Substitutions in a nanobody modelled against a DUF86 domain-containing protein

A greasy leucine, flanked on its helix by a glutamate and a lysine, marks a largely helical site on the target, a DUF86 domain-containing protein from Microbacteriaceae. All structures and effects described here are predictions from modelling and remain unverified by experiment.

Target sequence: MISSPDRAERWLADLDAALTASAELVSRGREAFDGDPALPLAFEALANRVGDLSKRLVAYDGQRFHEVEFSLAAKNRDFVVHHYDRLDRETLWQTVTRSFPLLHSLVQRHRVAP

Starting nanobody: QVQLVESGGGLVQAGGSLRLSCAASGRISGIYLMGWFRQAPGKEREFVAVVMRSNGMTDYAHSVKGRFTISRDNAKNTVYLQMNSLKPEDTAVYYCAVSSVWSFRDSSTYWGQGTQVTVSS

Here is the predicted structure of the unmutated complex.
């Protein structure tokens, strides 16, 4: 059995990559988000992956990954609500522009100071 | 811009129960998270429970899971913490918190003034 740090470091790296990809899509700006239907779908896919990886981290070592943001991401893989109206799109935009960077900072702290 | 008023704290015997309430008022339309934290003397404030406004999903700190239940009344903009099977270790000031993002680490987080819970052995 591989030791705990090896598995957690892999999932942290994957999570970092997913959040980095989200930040790149965010950098294209709100106008791109509003005008390209592929971008909301891409953000939904990234949110699902972020949630899945966060669930793995919490399940593997809940004491280490005790910050509520991991659990929130894990329990709310559908933070991104499919296109019911403009409010749902605004919620998606707030998630990827405000919530994901806060989670990303936690991920980076865990990679530097396990 | 958001006012939070906690109530329901007090002194209770180990094994007992308390129900905390937190009423939110003001500019509440942007709230996504409502939750509870606690701080024991000489310790850092720690997460207790959270409920998401958008979908009602909840989560709990490991130390309180199975004993505490968070719930909300959206019509009254109030969040509750039902605390059962209380232990002396639960003694702390309990704070209500709300946030407009999916984290309580943001500077826009609003905190209540706290309510004391004391659990005697």
């Amino acid at each position: 059995m591989i030791s705990s740090p090896d598995r957690a470091e892999r999932w942290l790296a994957d999570l970092d990559a997913a959040l980095t990809a989200s930040a790149e899509l965010v950098s294209r700006g709100r106008e791109a988000f509003d005008g390209d239907p592929a971008l909301p779908l891409a953000f939904e896919a990234l949110a699902n992956r972020v949630g899945d990886l966060s669930k793995r981290l919490v399940a593997y070592d809940g004491q280490r990954f005790h910050e509520v943001e991991f659990s929130l991401a894990a329990k709310n893989r559908d933070f991104v609500v499919h296109h019911y109206d403009r409010l749902d799109r605004e919620t998606l935009w707030q998630t990827v522009t405000r919530s994901f960077p806060l989670l990303h900072s936690l991920v980076q702290r865990h990679r530097v100071a396990p | 811009q958001v006012q939070l008023v906690e109530s329901g704290g007090g002194l209770v015997q180990a094994g007992g129960s308390l129900r905390l309430s937190c009423a939110a008022s003001g500019r509440i339309s942007g709230i996504y998270l409502m939750g509870w934290f606690r701080q024991a003397p000489g310790k850092e404030r720690e997460f207790v429970a959270v409920v998401m406004r958008s979908n009602g999903m909840t989560d709990y700190a490991h130390s309180v899971k199975g004993r505490f239940t968070i719930s909300r009344d959206n019509a009254k903009n109030t969040v509750y913490l039902q605390m059962n099977s209380l232990k002396p270790e639960d003694t702390a000031v309990y704070y209500c918190a709300v946030s407009s993002v999916w984290s309580f680490r943001d500077s826009s987080t609003y905190w209540g003034q706290g309510t004391q819970v004391t659990v005697s052995s």

Numbering runs sequentially along each chain rather than following an antibody scheme. Substitutions are always in the binder, and each trial is compared with the working design, the best so far.

Trial 1 changes Met52 to Phe and Ser54 to Arg in CDR2 of the starting nanobody, which has no reliable placement on the target. The predicted interaction gains strength, and this variant becomes the working design. Phe52 lies against target Leu72 and Lys75, while Arg54 forms a salt bridge with target Asp88. Either the ring or the charge could anchor the loop.

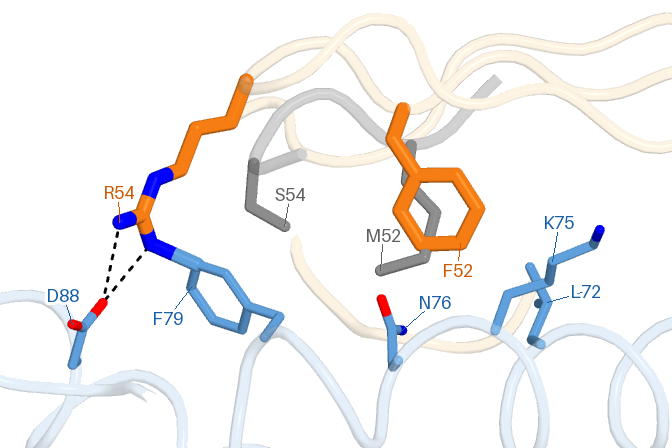
Met52 to Phe and Ser54 to Arg near target Leu72, Lys75 and Asp88, with old side chains gray, new ones orange and target residues blue. Only one of the repeated predictions is pictured each time, with dashes for its possible hydrogen bonds; only those that persist from model to model count as bonds in the text.

Trial 2 changes Leu33 to Ser in CDR1 and Trp102 to Phe in CDR3. Leu33 touches target Leu72; Trp102 touches target Asn76 and makes a backbone hydrogen bond to target Ser99. The pair greatly weakens predicted binding and is discarded. No dependable placement remains, possibly because both side chains give up hydrophobic surface.

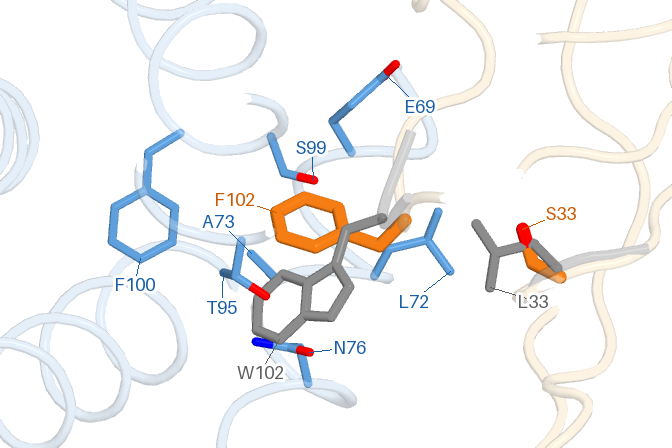
Leu33 to Ser and Trp102 to Phe near target Leu72, Asn76 and Ser99.

Trial 3 changes Arg54, the partner of target Asp88, to Lys. This renders the binder about as potent as before in the model, and Arg stays. Lys54 finds no lasting contact, suggesting that the salt bridge contributes little.

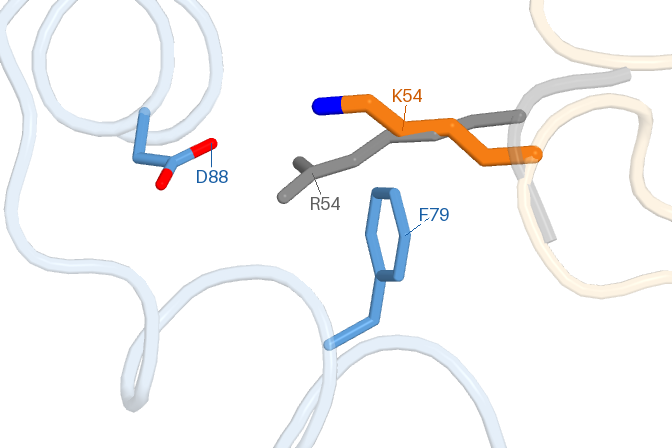
Arg54 to Lys near target Phe79 and Asp88.

Trial 4 changes Trp102, beside target Asn76 and Ser99, to Phe on its own. The computed interaction gains strength, and Phe102 is kept. Its contacts are the same and do not explain the gain, but the result points to Ser33 as the problem in trial 2.

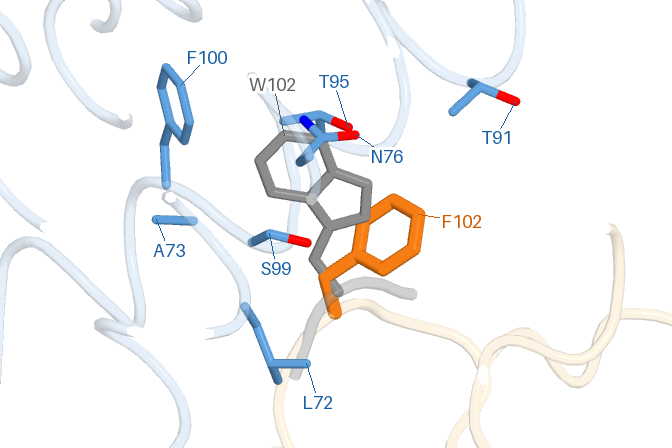
Trp102 to Phe near target Asn76, Thr91 and Ser99.

Trial 5 changes Leu33 to Arg and, in CDR2, Val50 to Asp. Both original residues rest on target Leu72. The substitutions sharply weaken predicted binding and are dropped. The binder has no settled position, probably because charged groups are poor partners for a leucine.

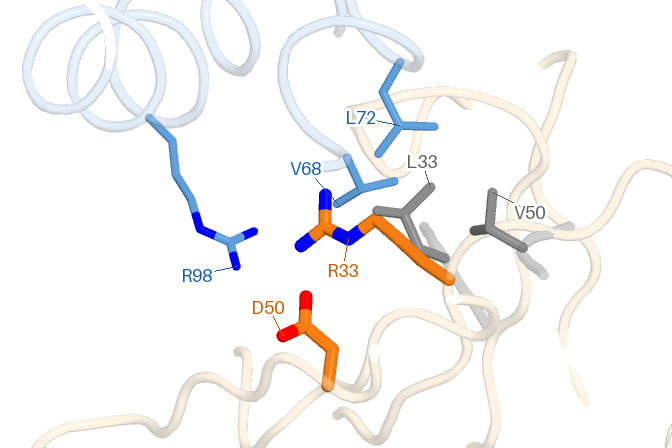
Leu33 to Arg and Val50 to Asp near target Val68 and Leu72.

Trial 6 changes Phe52 to Asn and Asn55 to Leu in CDR2. Phe52 covers target Leu72 and Lys75, and Asn55 touches target Phe79. The binder is predicted to be far less potent, so neither is retained. It no longer docks convincingly; a small amide may be unable to replace the ring, though Leu55 could share the blame.

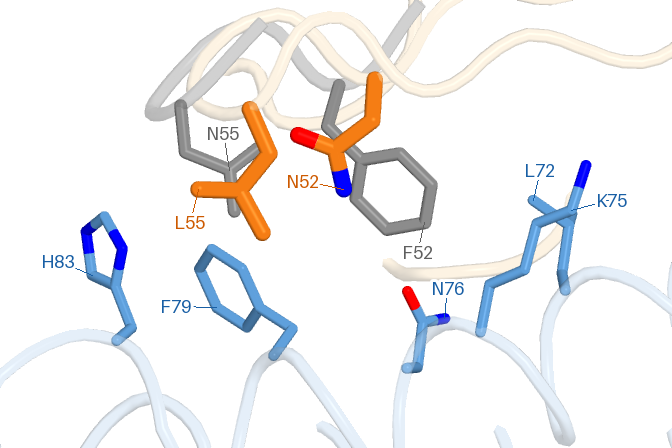
Phe52 to Asn and Asn55 to Leu near target Leu72, Lys75 and Phe79.

Trial 7 changes Tyr32 to Lys in CDR1 and Ser107 to Glu in CDR3, where neither has a regular target contact. The modelled interaction gains strength, and both are adopted. Lys32 only grazes target Gln94, as Glu107 does target Arg98. Elsewhere, binder Met57 meets target Asp78, binder Asp59 pairs with target Lys75, and binder Val50 leaves target Leu72. The benefit may therefore be indirect.

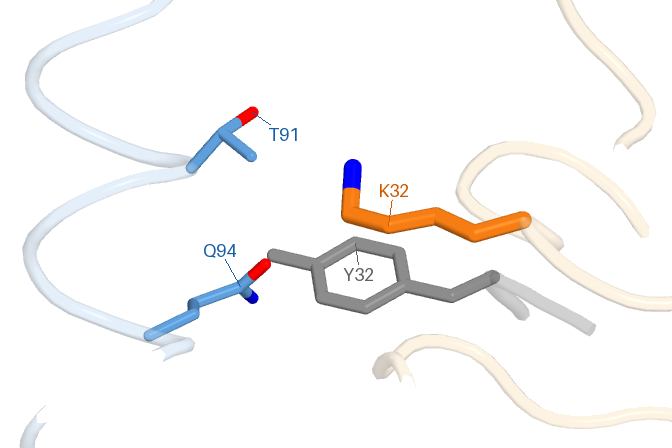
Tyr32 to Lys near target Thr91 and Gln94.

Trial 8 changes Ser103 to Thr and Arg105 to Pro in CDR3. Both original residues hydrogen-bond to target Glu69. Arg105 also forms a salt bridge with it and lies along target Leu102 and Leu106, close to the like charge of target Arg109. The pair severely weakens predicted binding and is rejected. Thr103 shifts to target Ser99 and Leu102, and Pro105 scarcely reaches Glu69. Proline has neither a charge nor a backbone NH, so lost bonding to the glutamate is a likely cause.

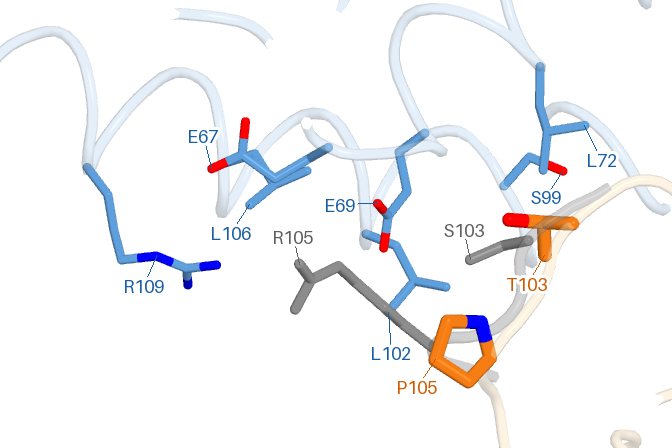
Ser103 to Thr and Arg105 to Pro near target Glu69, Leu102 and Arg109.

Trial 9 changes Phe52 to Leu and, in CDR3, Val101 to Ile. Phe52 now spans target Leu72, Lys75 and Phe79, while Val101 touches target Arg98. The binder is predicted to be less potent, and the working design stands. Ile101 keeps its contact, but Leu52 merely brushes Leu72 and the bridge from binder Asp59 to Lys75 disappears, making position 52 the likelier cause.

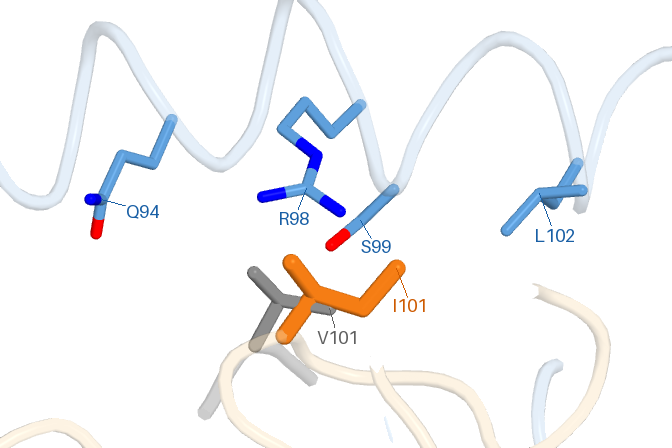
Val101 to Ile near target Gln94 and Arg98.

Trial 10 changes Ser103, hydrogen-bonded to target Glu69, to His. The computed interaction loses much of its strength, and Ser stays. His103 lies instead against target Arg98, Ser99 and Leu102, and the backbone bonds from binder Phe104 and Arg105 to Glu69 vanish. The larger side chain appears to dislodge the loop from the glutamate.

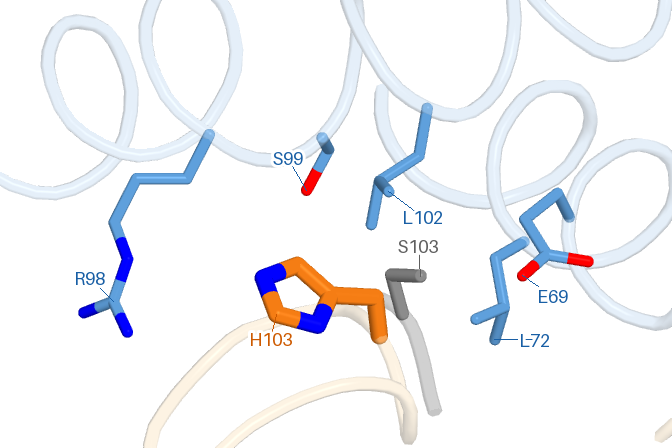
Ser103 to His near target Glu69, Arg98, Ser99 and Leu102.

Trial 11 changes Phe102 to Tyr and Ser103 to Arg. Phe102 now rests on target Phe79 and Thr91, and Ser103 bonds to target Glu69. The substitutions greatly weaken predicted binding and are set aside. No reliable placement is found. Although arginine complements glutamate in charge, it may be too bulky here; the tyrosine hydroxyl is not tested separately.

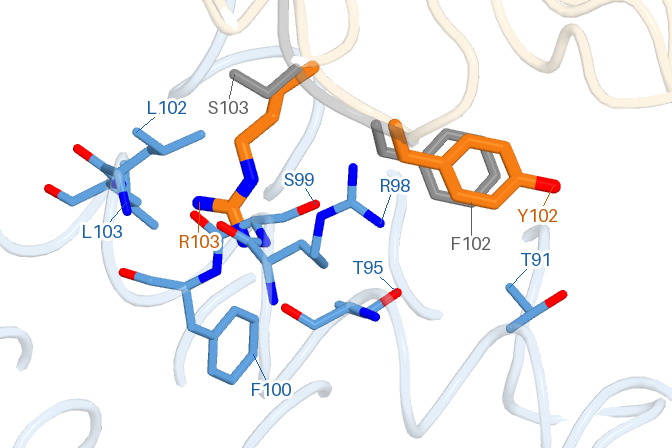
Phe102 to Tyr and Ser103 to Arg, overlaid on the working design's pose, near target Thr91, Ser99 and Leu102.

Trial 12 changes Glu107 to Leu and Ser108 to Val in CDR3, both in faint contact with target Arg98. This renders the binder far less potent in the model, and neither is kept. The complex loses its defined arrangement. Such light contacts hardly explain this, though hydrophobic groups may suit this charged edge poorly.

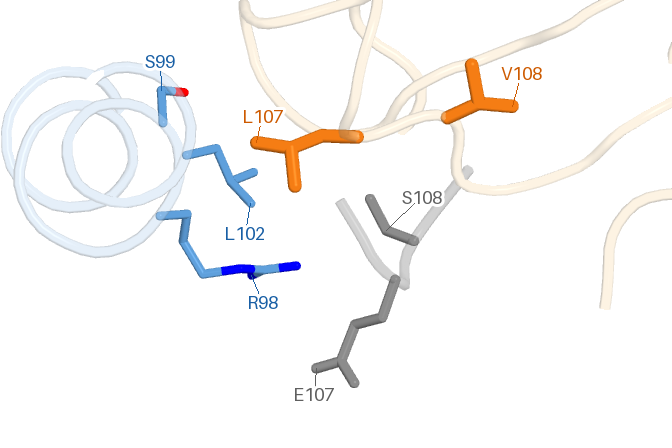
Glu107 to Leu and Ser108 to Val, overlaid on the working design's pose, near target Arg98.

Trial 13 changes Val101 to Ile and Asp106 to Gly in CDR3. Val101 touches target Arg98, while Asp106 forms a salt bridge with it and touches target Leu102. The predicted interaction gains strength, and both are carried forward. Ile101 reaches target Gln94 as well as Arg98, Gly106 makes no lasting contact, and binder Arg105 loses its backbone bond to target Glu69. Extra packing or a more flexible loop may outweigh the lost bonds.

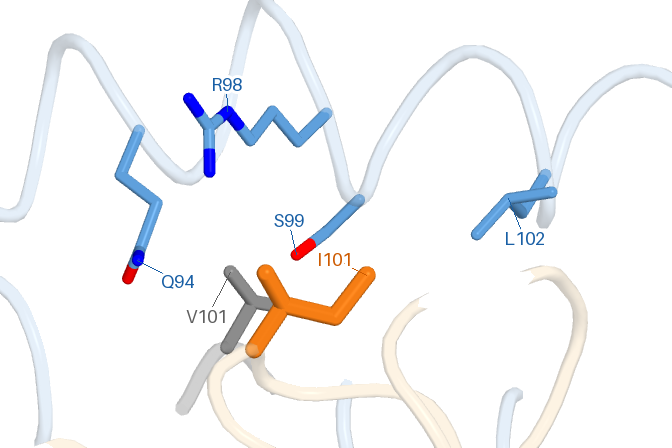
Val101 to Ile near target Gln94, Arg98 and Leu102.

Trial 14 changes Ser100 to Asn and Ser108 to Asp in CDR3. Ser100 makes a backbone hydrogen bond to target Gln94, and Ser108 now has no regular partner. The pair strengthens predicted binding and joins the working design. Asn100 preserves the bond, Asp108 forms a salt bridge with target Arg98, and binder Phe102 regains its backbone bond to target Ser99. Giving Arg98 an acidic partner again plausibly helps.

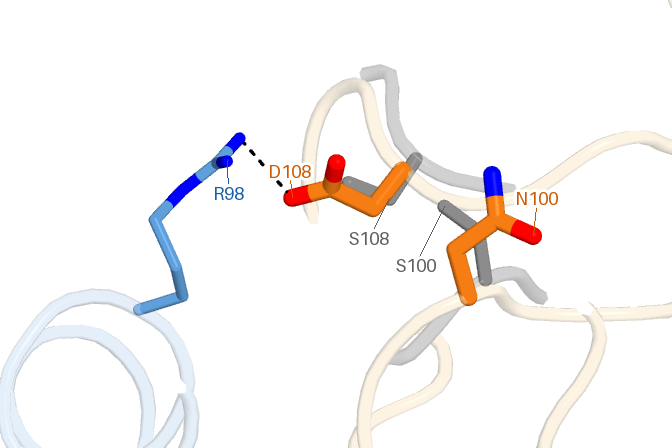
Ser100 to Asn and Ser108 to Asp near target Arg98.

Trial 15 changes Asn100, bonded to target Gln94, to Gln, and Asp108, paired with target Arg98, to Asn. The binder is predicted to be less potent, and both are discarded. Gln100 keeps the backbone bond, whereas Asn108 offers Arg98 only a neutral hydrogen bond. This supports a role for the charge without isolating it.

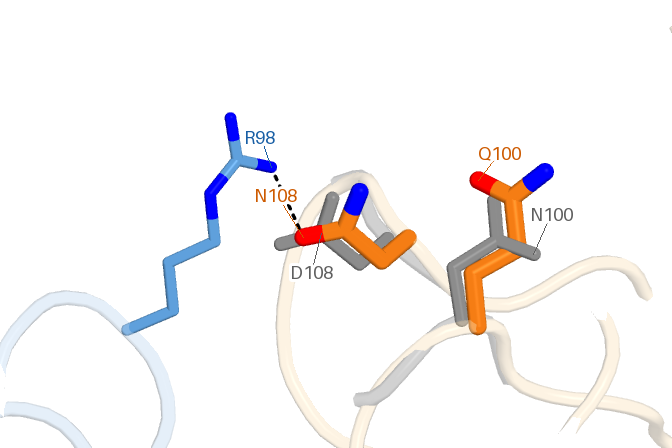
Asn100 to Gln and Asp108 to Asn near target Arg98.

Trial 16 changes Leu33 to Ile and, in CDR3, Phe104 to Asp. Leu33 touches target Leu72, and the Phe104 backbone bonds to target Glu69. The modelled interaction loses much of its strength, so the working design stands. The binder finds no consistent position. Asp104 may repel the glutamate, or the differently branched Ile33 may fit badly.

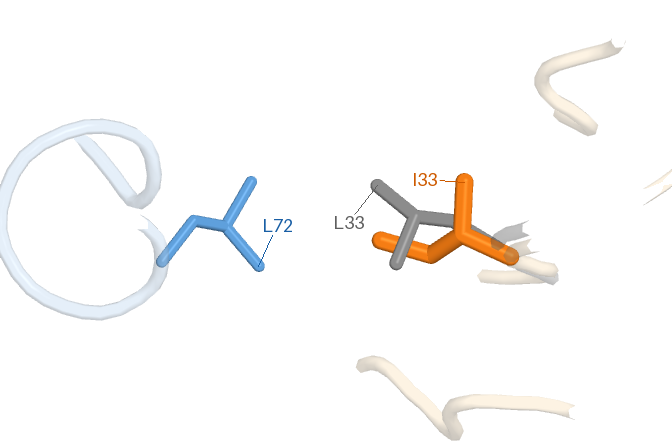
Leu33 to Ile, overlaid on the working design's pose, near target Leu72.

Trial 17 changes Ile101 to His and Arg105 to Met. Ile101 lies against target Gln94 and Arg98, and Arg105 forms a salt bridge with target Glu69. The pair sharply weakens predicted binding and is dropped. His101 hydrogen-bonds to Arg98, but binder Asn100 loses its bond to Gln94. Met105 touches Glu69 and target Leu106 and bonds to the former through its backbone, which probably cannot replace the charge pair.

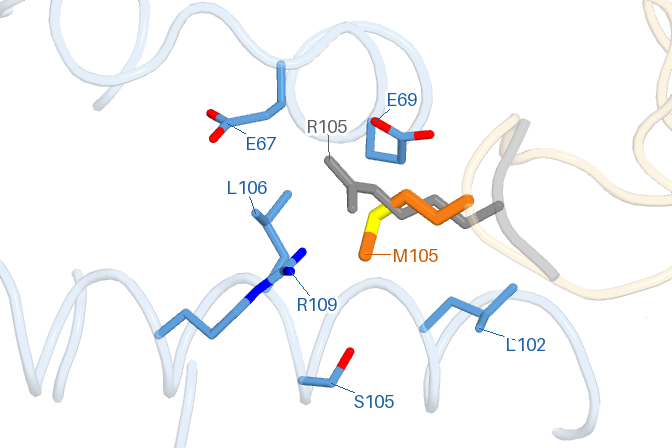
Arg105 to Met near target Glu69, Leu106 and Arg109.

Trial 18 changes Phe52, which covers target Leu72, Lys75 and Phe79, to Leu alone. This renders the binder less potent in the model, and Phe stays. Leu52 reaches only Lys75, while binder Arg54 and Met57 lose target Asp78 and binder Asp59 loses its salt bridge. The broad ring seems to seat the whole of CDR2.

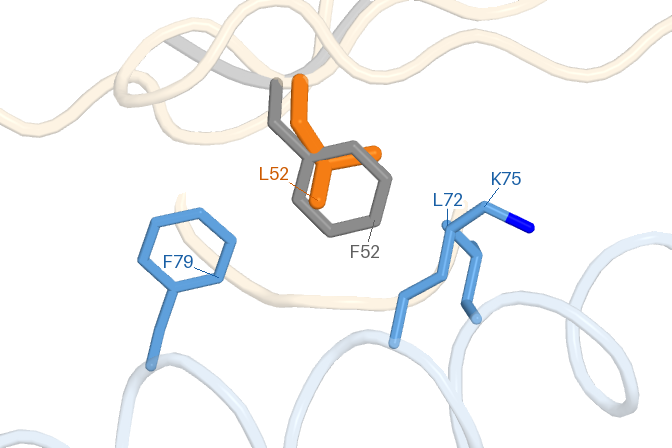
Phe52 to Leu near target Leu72, Lys75 and Phe79.

Trial 19 changes Phe102 to Leu and Arg105 to His. Phe102 touches target Phe79 and Thr91, and Arg105 pairs with target Glu69. The predicted interaction loses strength by a wide margin, and neither is retained. Leu102 of the binder trades Thr91 for target Asn76, while the mostly neutral His105 replaces the salt bridge with a hydrogen bond. Either loss could matter.

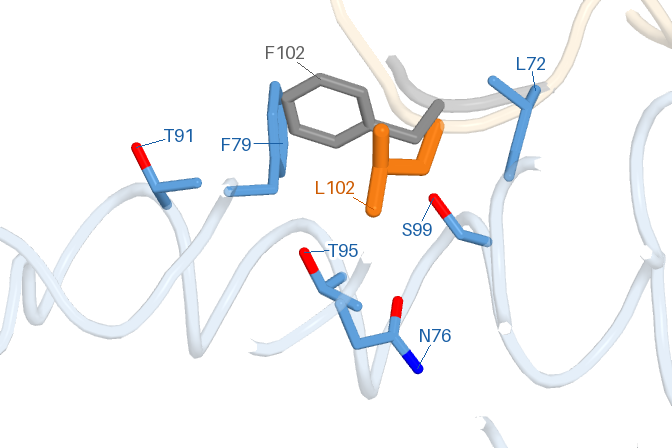
Phe102 to Leu near target Asn76, Phe79 and Thr91.

The best design overall comes from trial 14 and includes the substitutions of trials 1, 4, 7 and 13. It has a confidently modelled interface and is predicted to bind far better than the starting nanobody.

Final nanobody: QVQLVESGGGLVQAGGSLRLSCAASGRISGIKLMGWFRQAPGKEREFVAVVFRRNGMTDYAHSVKGRFTISRDNAKNTVYLQMNSLKPEDTAVYYCAVSNIFSFRGEDTYWGQGTQVTVSS

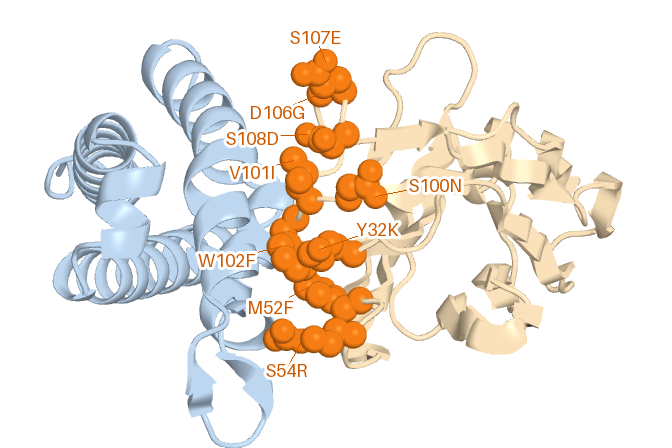
The final complex, with the target pale blue, the binder pale orange and side chains that differ from the start as orange spheres.

The predictions favor hydrophobic cover for target Leu72 and Phe79, supplied by binder Leu33, Phe52 and Phe102. Phenylalanine does better than leucine at 52 and better than tryptophan at 102. Around target Glu69, they favor a small hydrogen-bonding Ser103, the backbone of Phe104 and a positive Arg105. Target Arg98 appears to suit Ile101 and an acid at binder position 108, while target Lys75 pairs with binder Asp59. The salt bridge from binder Arg54 seems dispensable.

The predictions disfavor polar or charged replacements facing target Leu72, bulk at binder position 103, an acid at 104, loss of the charge at 105, and hydrophobic residues at 107 and 108. Apart from bulk at 103, these cautions rest on paired substitutions, so the share of each position remains uncertain.